The starting design was a 112-residue nanobody modelled against a largely helical face of its target, a STAS domain-containing protein from the FCB group of bacteria.

Target sequence: MYMAMNERMVNGVMVIELSGKFLNDPQVSDFVDRFSDLKESGAYKVVTDLGGVNYISSAGVGALVGGAKSLREDSGDLKLANLSERTENVLISRLGSVFNIFHTVDEAVNSF

Starting binder sequence: EVQLVESGGGLVQAGGSLRLSCVASGITISSHVMAWYRQPPGNERDWVATIADDITIYADSVKGRFTVSRDNAKNTLYLQMNSLEPEDTATYYCWDWGHPIWGQGTLVTVSS

All structures and outcomes here came from computation, and none from experiment. Positions are numbered sequentially along each chain, not by an antibody scheme.

In the binder's CDR3, W97 lay against target F31, V32, F35, A63, G66 and G67, with a backbone hydrogen bond to target S70. Binder W95 and W102 met target V32, while binder G98 and P100 reached target K39. From CDR1, V33 touched target G66 and K69. In CDR2, D53 paired with target K69, I55 met target L95, and I57 met target S58. Framework W47 rested on target S58 and A59, and framework D46 sat near the like-charged target D25.

## Variant 1

With P to V at position 100 in place, the binder was predicted to outbind the starting design. This CDR3 proline had touched target F35, S36 and K39. Valine kept those contacts but lost a backbone hydrogen bond to target S36. Its branched side chain may have fitted the helix better, though the contacts did not explain the gain. This variant became the incumbent.

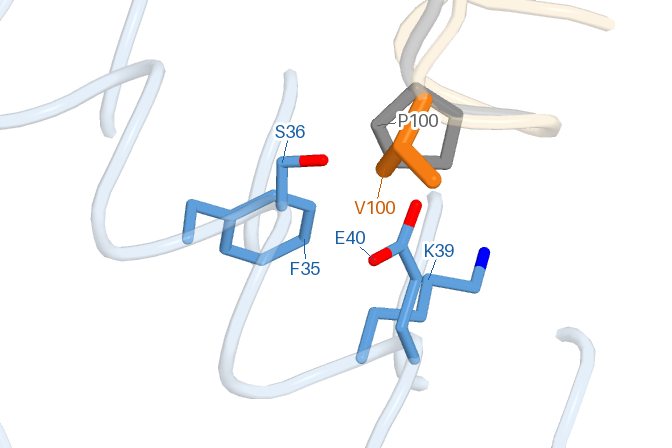
P to V at position 100 beside target F35, S36, K39 and E40, with the old side chain gray, the new one orange and target residues blue. Each close-up shows one of several predicted models, with close polar atoms joined by dashes; the text goes by what most predictions agree on, which may be fewer bonds.

## Variant 2

When W to Y at position 97 went into the binder, predicted affinity fell sharply. Tryptophan had stretched from the target's phenylalanines to its G66 and G67, and with tyrosine the binder could not be placed reliably. Glycines leave room on a helix surface, which the smaller ring probably could not fill. W97 stayed.

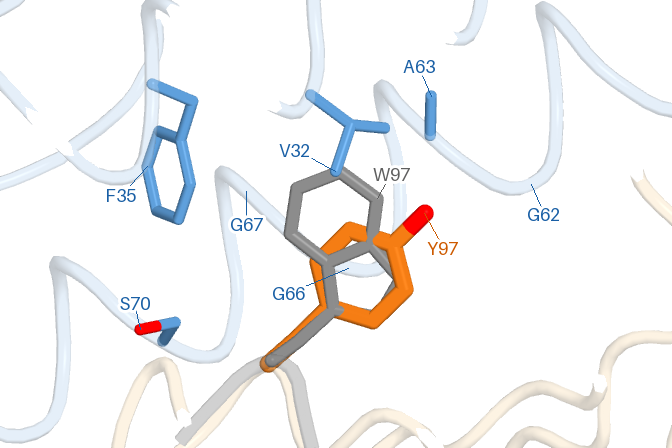
W to Y at position 97, with target residues including F35, G66 and G67.

## Variant 3

The mutation D to S at position 53 was expected to leave the binder less able to bind. Serine lost the CDR2 salt bridge to target K69 and found no lasting partner. Binder D54 took over that lysine, and binder W47 and I57 gained target G62 and V65, respectively. However, binder V33, I57 and W97 lost target G66, S58 and V32, respectively. The rearrangement apparently did not compensate, and D53 was retained.

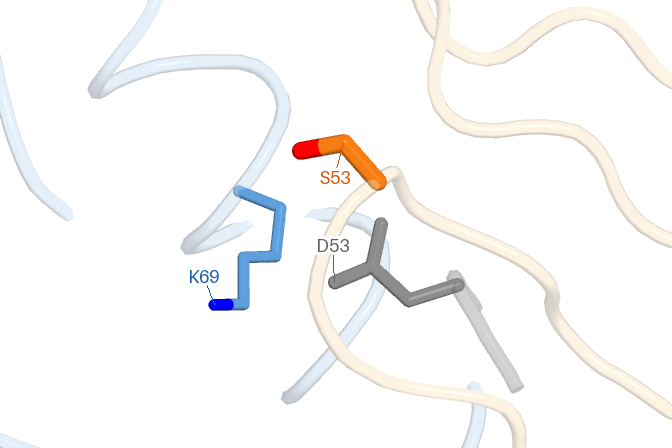
D to S at position 53, next to target K69.

## Variant 4

On making T to S at position 50, computed binding went down steeply. This CDR2 threonine had only grazed target G62, yet the serine variant had no dependable binding geometry. So light a contact did not explain the loss, although the missing methyl group may have supported nearby binder residues. The mutation was dropped.

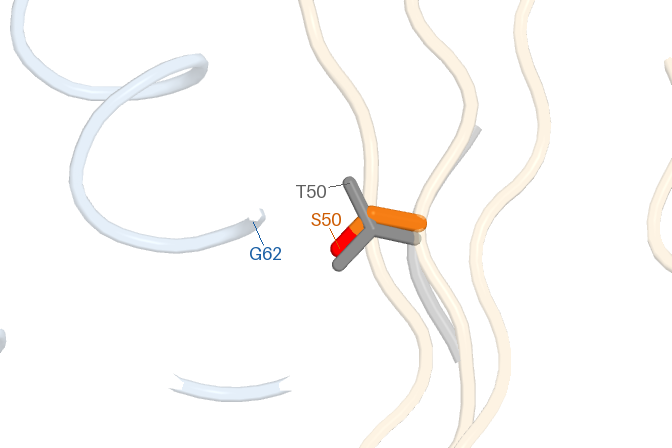
T to S at position 50, near target G62.

## Variant 5

Once the binder acquired I to V at position 55, the complex was predicted to be less stable. Isoleucine had made a hydrophobic contact from CDR2 to target L95. Valine, one carbon smaller, may have fallen short, but the variant's placement was too uncertain to tell. The incumbent stood.

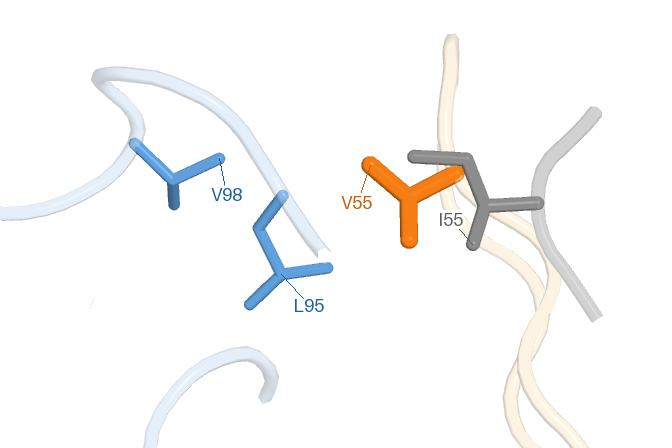
I to V at position 55, with target L95 and V98.

## Variant 6

The variant with I to A at position 57 was set against the incumbent, and its modelled binding was far inferior. Isoleucine had rested on target S58, whereas alanine gave no trustworthy pose. Trimming to a methyl group probably removed nonpolar bulk needed along CDR2. Alanine was not kept.

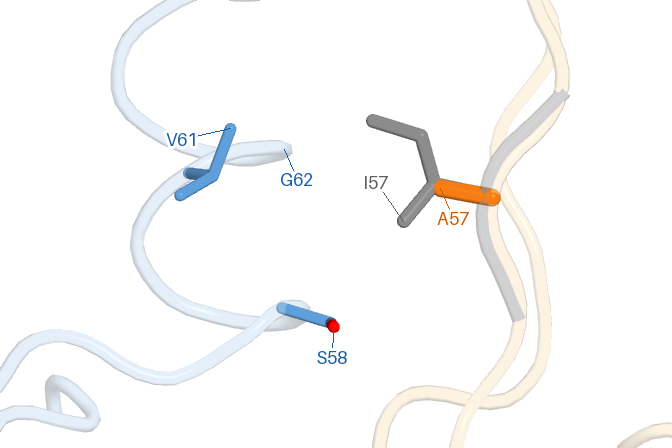
I to A at position 57, overlaid on the earlier design's pose, with target S58, V61 and G62.

## Variant 7

With A to V at position 52 in place, the binder appeared in the model to outbind the incumbent by a wide margin. Alanine had just brushed target V65, while valine settled against both target V65 and K69. Its extra methyl groups likely filled a gap between CDR2, the target valine and the lysine's hydrocarbon stem. Binder I57 loosened from target S58, but the mutation was carried forward.

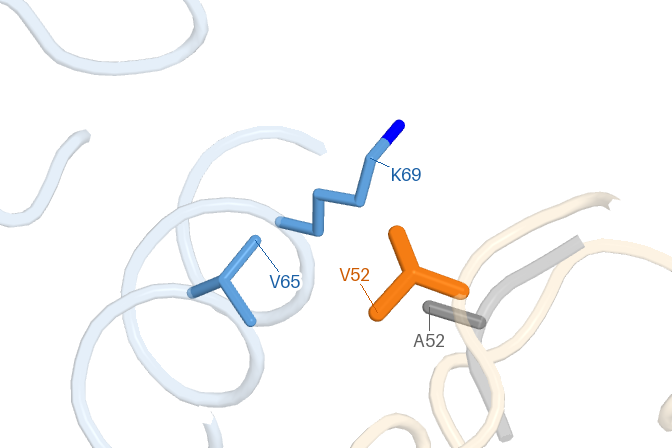
A to V at position 52, facing target V65 and K69.

## Variant 8

When S to A at position 31 was introduced, predicted affinity fell. Both versions of this CDR1 residue only skimmed target E73. Elsewhere, binder W47 lost a backbone hydrogen bond it had made to target D25 in the incumbent, and binder W97 lost target F31, suggesting an indirect effect on how the binder sat. S31 remained.

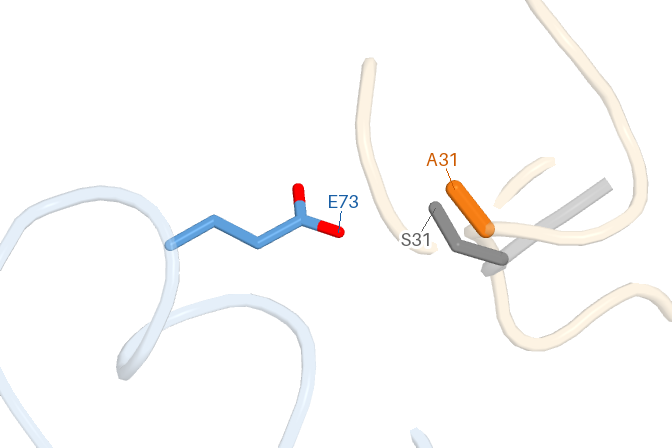
S to A at position 31, beside target E73.

## Variant 9

The mutation V to A at position 33 was predicted to leave the binder about as able to bind as before. Alanine preserved the CDR1 contacts with target G66 and K69, so valine's extra bulk seemed to add little. The incumbent kept V33.

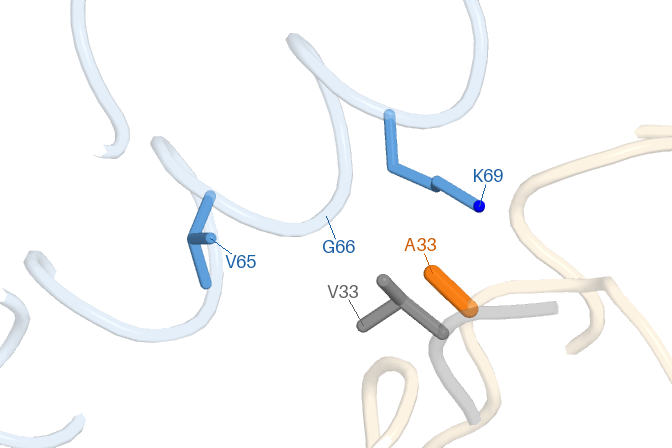
V to A at position 33, with target V65, G66 and K69.

## Variant 10

After W to M at position 97 was made, modelled binding went far down. The tryptophan's broad contacts gave way to an uncertain pose. Methionine is hydrophobic but narrow and flexible, which suggested that nonpolar character alone could not replace a wide, flat ring. It was discarded.

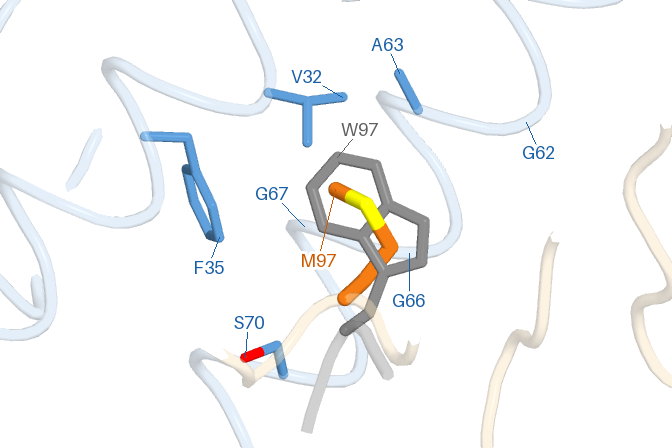
W to M at position 97, among target residues including V32, F35 and A63.

## Variant 11

Given I to L at position 57, the complex was expected to be more stable. In the incumbent, isoleucine made only glancing contact with target S58 and G62. Leucine instead lay against target V61. Branching one carbon farther from the backbone probably brought its methyl groups to this hydrophobic partner. L57 joined the incumbent.

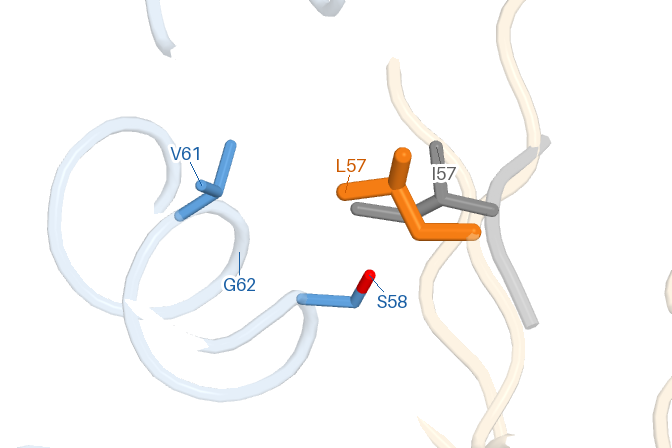
I to L at position 57, alongside target S58, V61 and G62.

## Variant 12

Compared with the incumbent, the variant with W to A at position 97 had far inferior computed binding. No reliable pose emerged. A lone methyl group presumably left bare most of the target surface that the indole ring had covered. Tryptophan was retained.

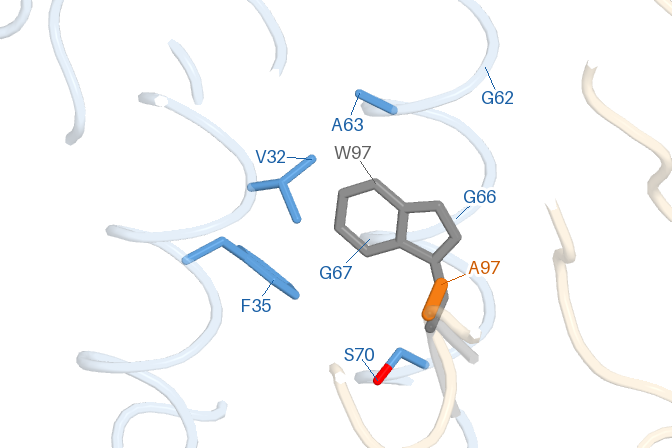
W to A at position 97, with target residues including F35, A63 and G67.

## Variant 13

With V to A at position 52 in place, the binder was predicted to underperform the incumbent badly. The reversion gave up target V65 and K69, and alanine held no consistent contact. This supported the gap-filling interpretation of variant 7, now with leucine at binder position 57. V52 stayed.

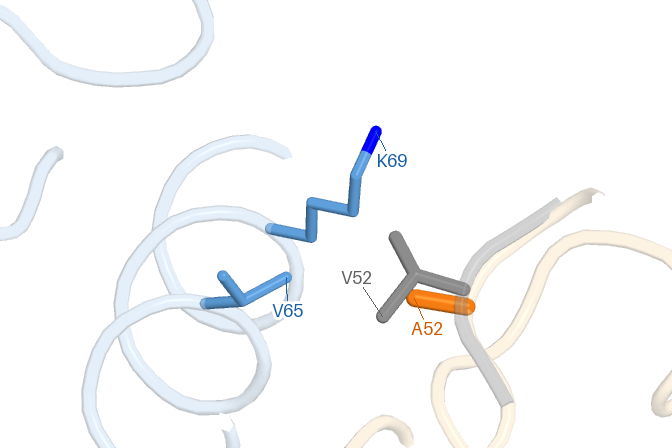
V to A at position 52, next to target V65 and K69.

## Variant 14

When D to Q at position 53 was put in, computed affinity dropped. The salt bridge to target K69 dwindled to a faint touch. Since both short serine and longer glutamine had fared worse, the negative charge seemed to matter more than polarity alone. The incumbent was unchanged.

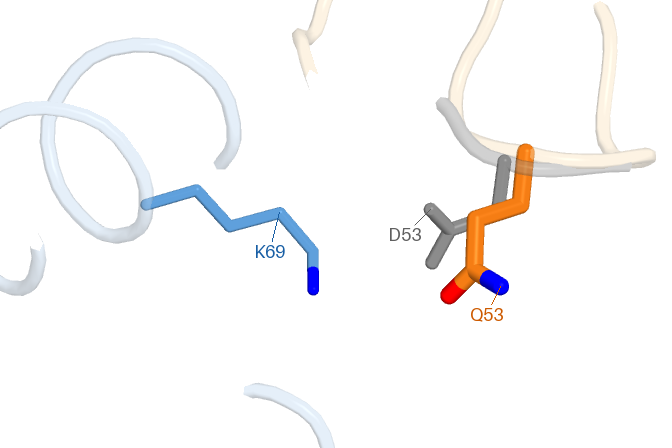
D to Q at position 53, near target K69.

## Variant 15

Together, Y to L at position 58 and G to S at position 98 were predicted to leave the binder better able to bind. In CDR2, leucine only grazed target S58, as tyrosine had. In CDR3, serine kept the backbone hydrogen bond to target K39 and added a hydrogen bond to target E73, whose carboxylate suits a hydroxyl donor. Binder T50 also closed onto target G62. Neither mutation was tried alone, so the credit could not be divided. Both were carried forward.

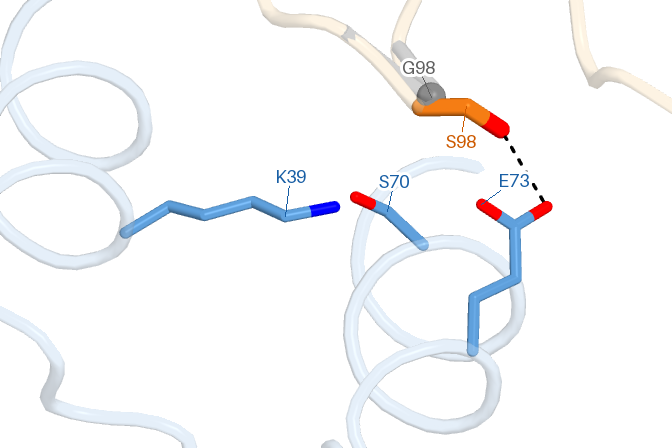
G to S at position 98, with target K39, S70 and E73.

## Variant 16

On making W to L at position 97, predicted binding went down sharply. The binder no longer had a well-defined placement. Leucine, like the other replacements, probably lacked the breadth to span target F35 and the glycines of the neighbouring helix. The incumbent stood.

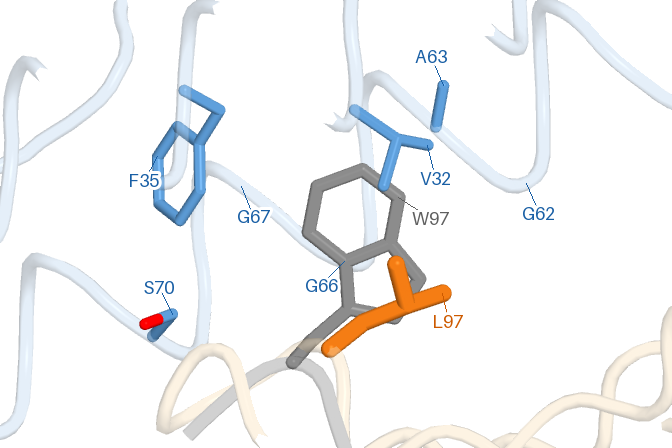
W to L at position 97, superimposed on the earlier design's pose, with target residues including F35, G66 and S70.

## The resulting design

Variant 15 was the best overall, with a confidently modelled interface and far better predicted binding than the start. It carried A to V at position 52, I to L at position 57, Y to L at position 58, G to S at position 98 and P to V at position 100. Its framework R45 also formed a salt bridge with target D33.

Final binder sequence: EVQLVESGGGLVQAGGSLRLSCVASGITISSHVMAWYRQPPGNERDWVATIVDDITLLADSVKGRFTVSRDNAKNTLYLQMNSLEPEDTATYYCWDWSHVIWGQGTLVTVSS

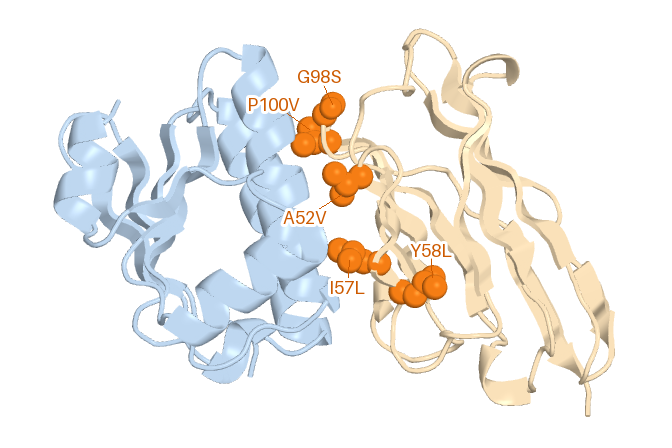
The whole final complex, with the target pale blue, the binder pale orange and side chains that differ from the start as orange spheres.

## What the predictions favored

The predictions favored tryptophan at binder position 97, spanning the target's phenylalanines and glycine-rich helix. Around it they preferred branched nonpolar side chains: valine at 52 against target V65 and K69, isoleucine at 55 against target L95, leucine at 57 against target V61, and valine at 100 against target F35. Among polar contacts, they favored aspartate at 53 opposite target K69, and serine at 98 near target E73, the latter tested only alongside leucine at 58.

Binder position 33 tolerated alanine. The changes to avoid, by these predictions, were replacing W97, shrinking the side chains at 52, 55 or 57, neutralizing D53, and trimming T50 or S31, however light their contacts looked.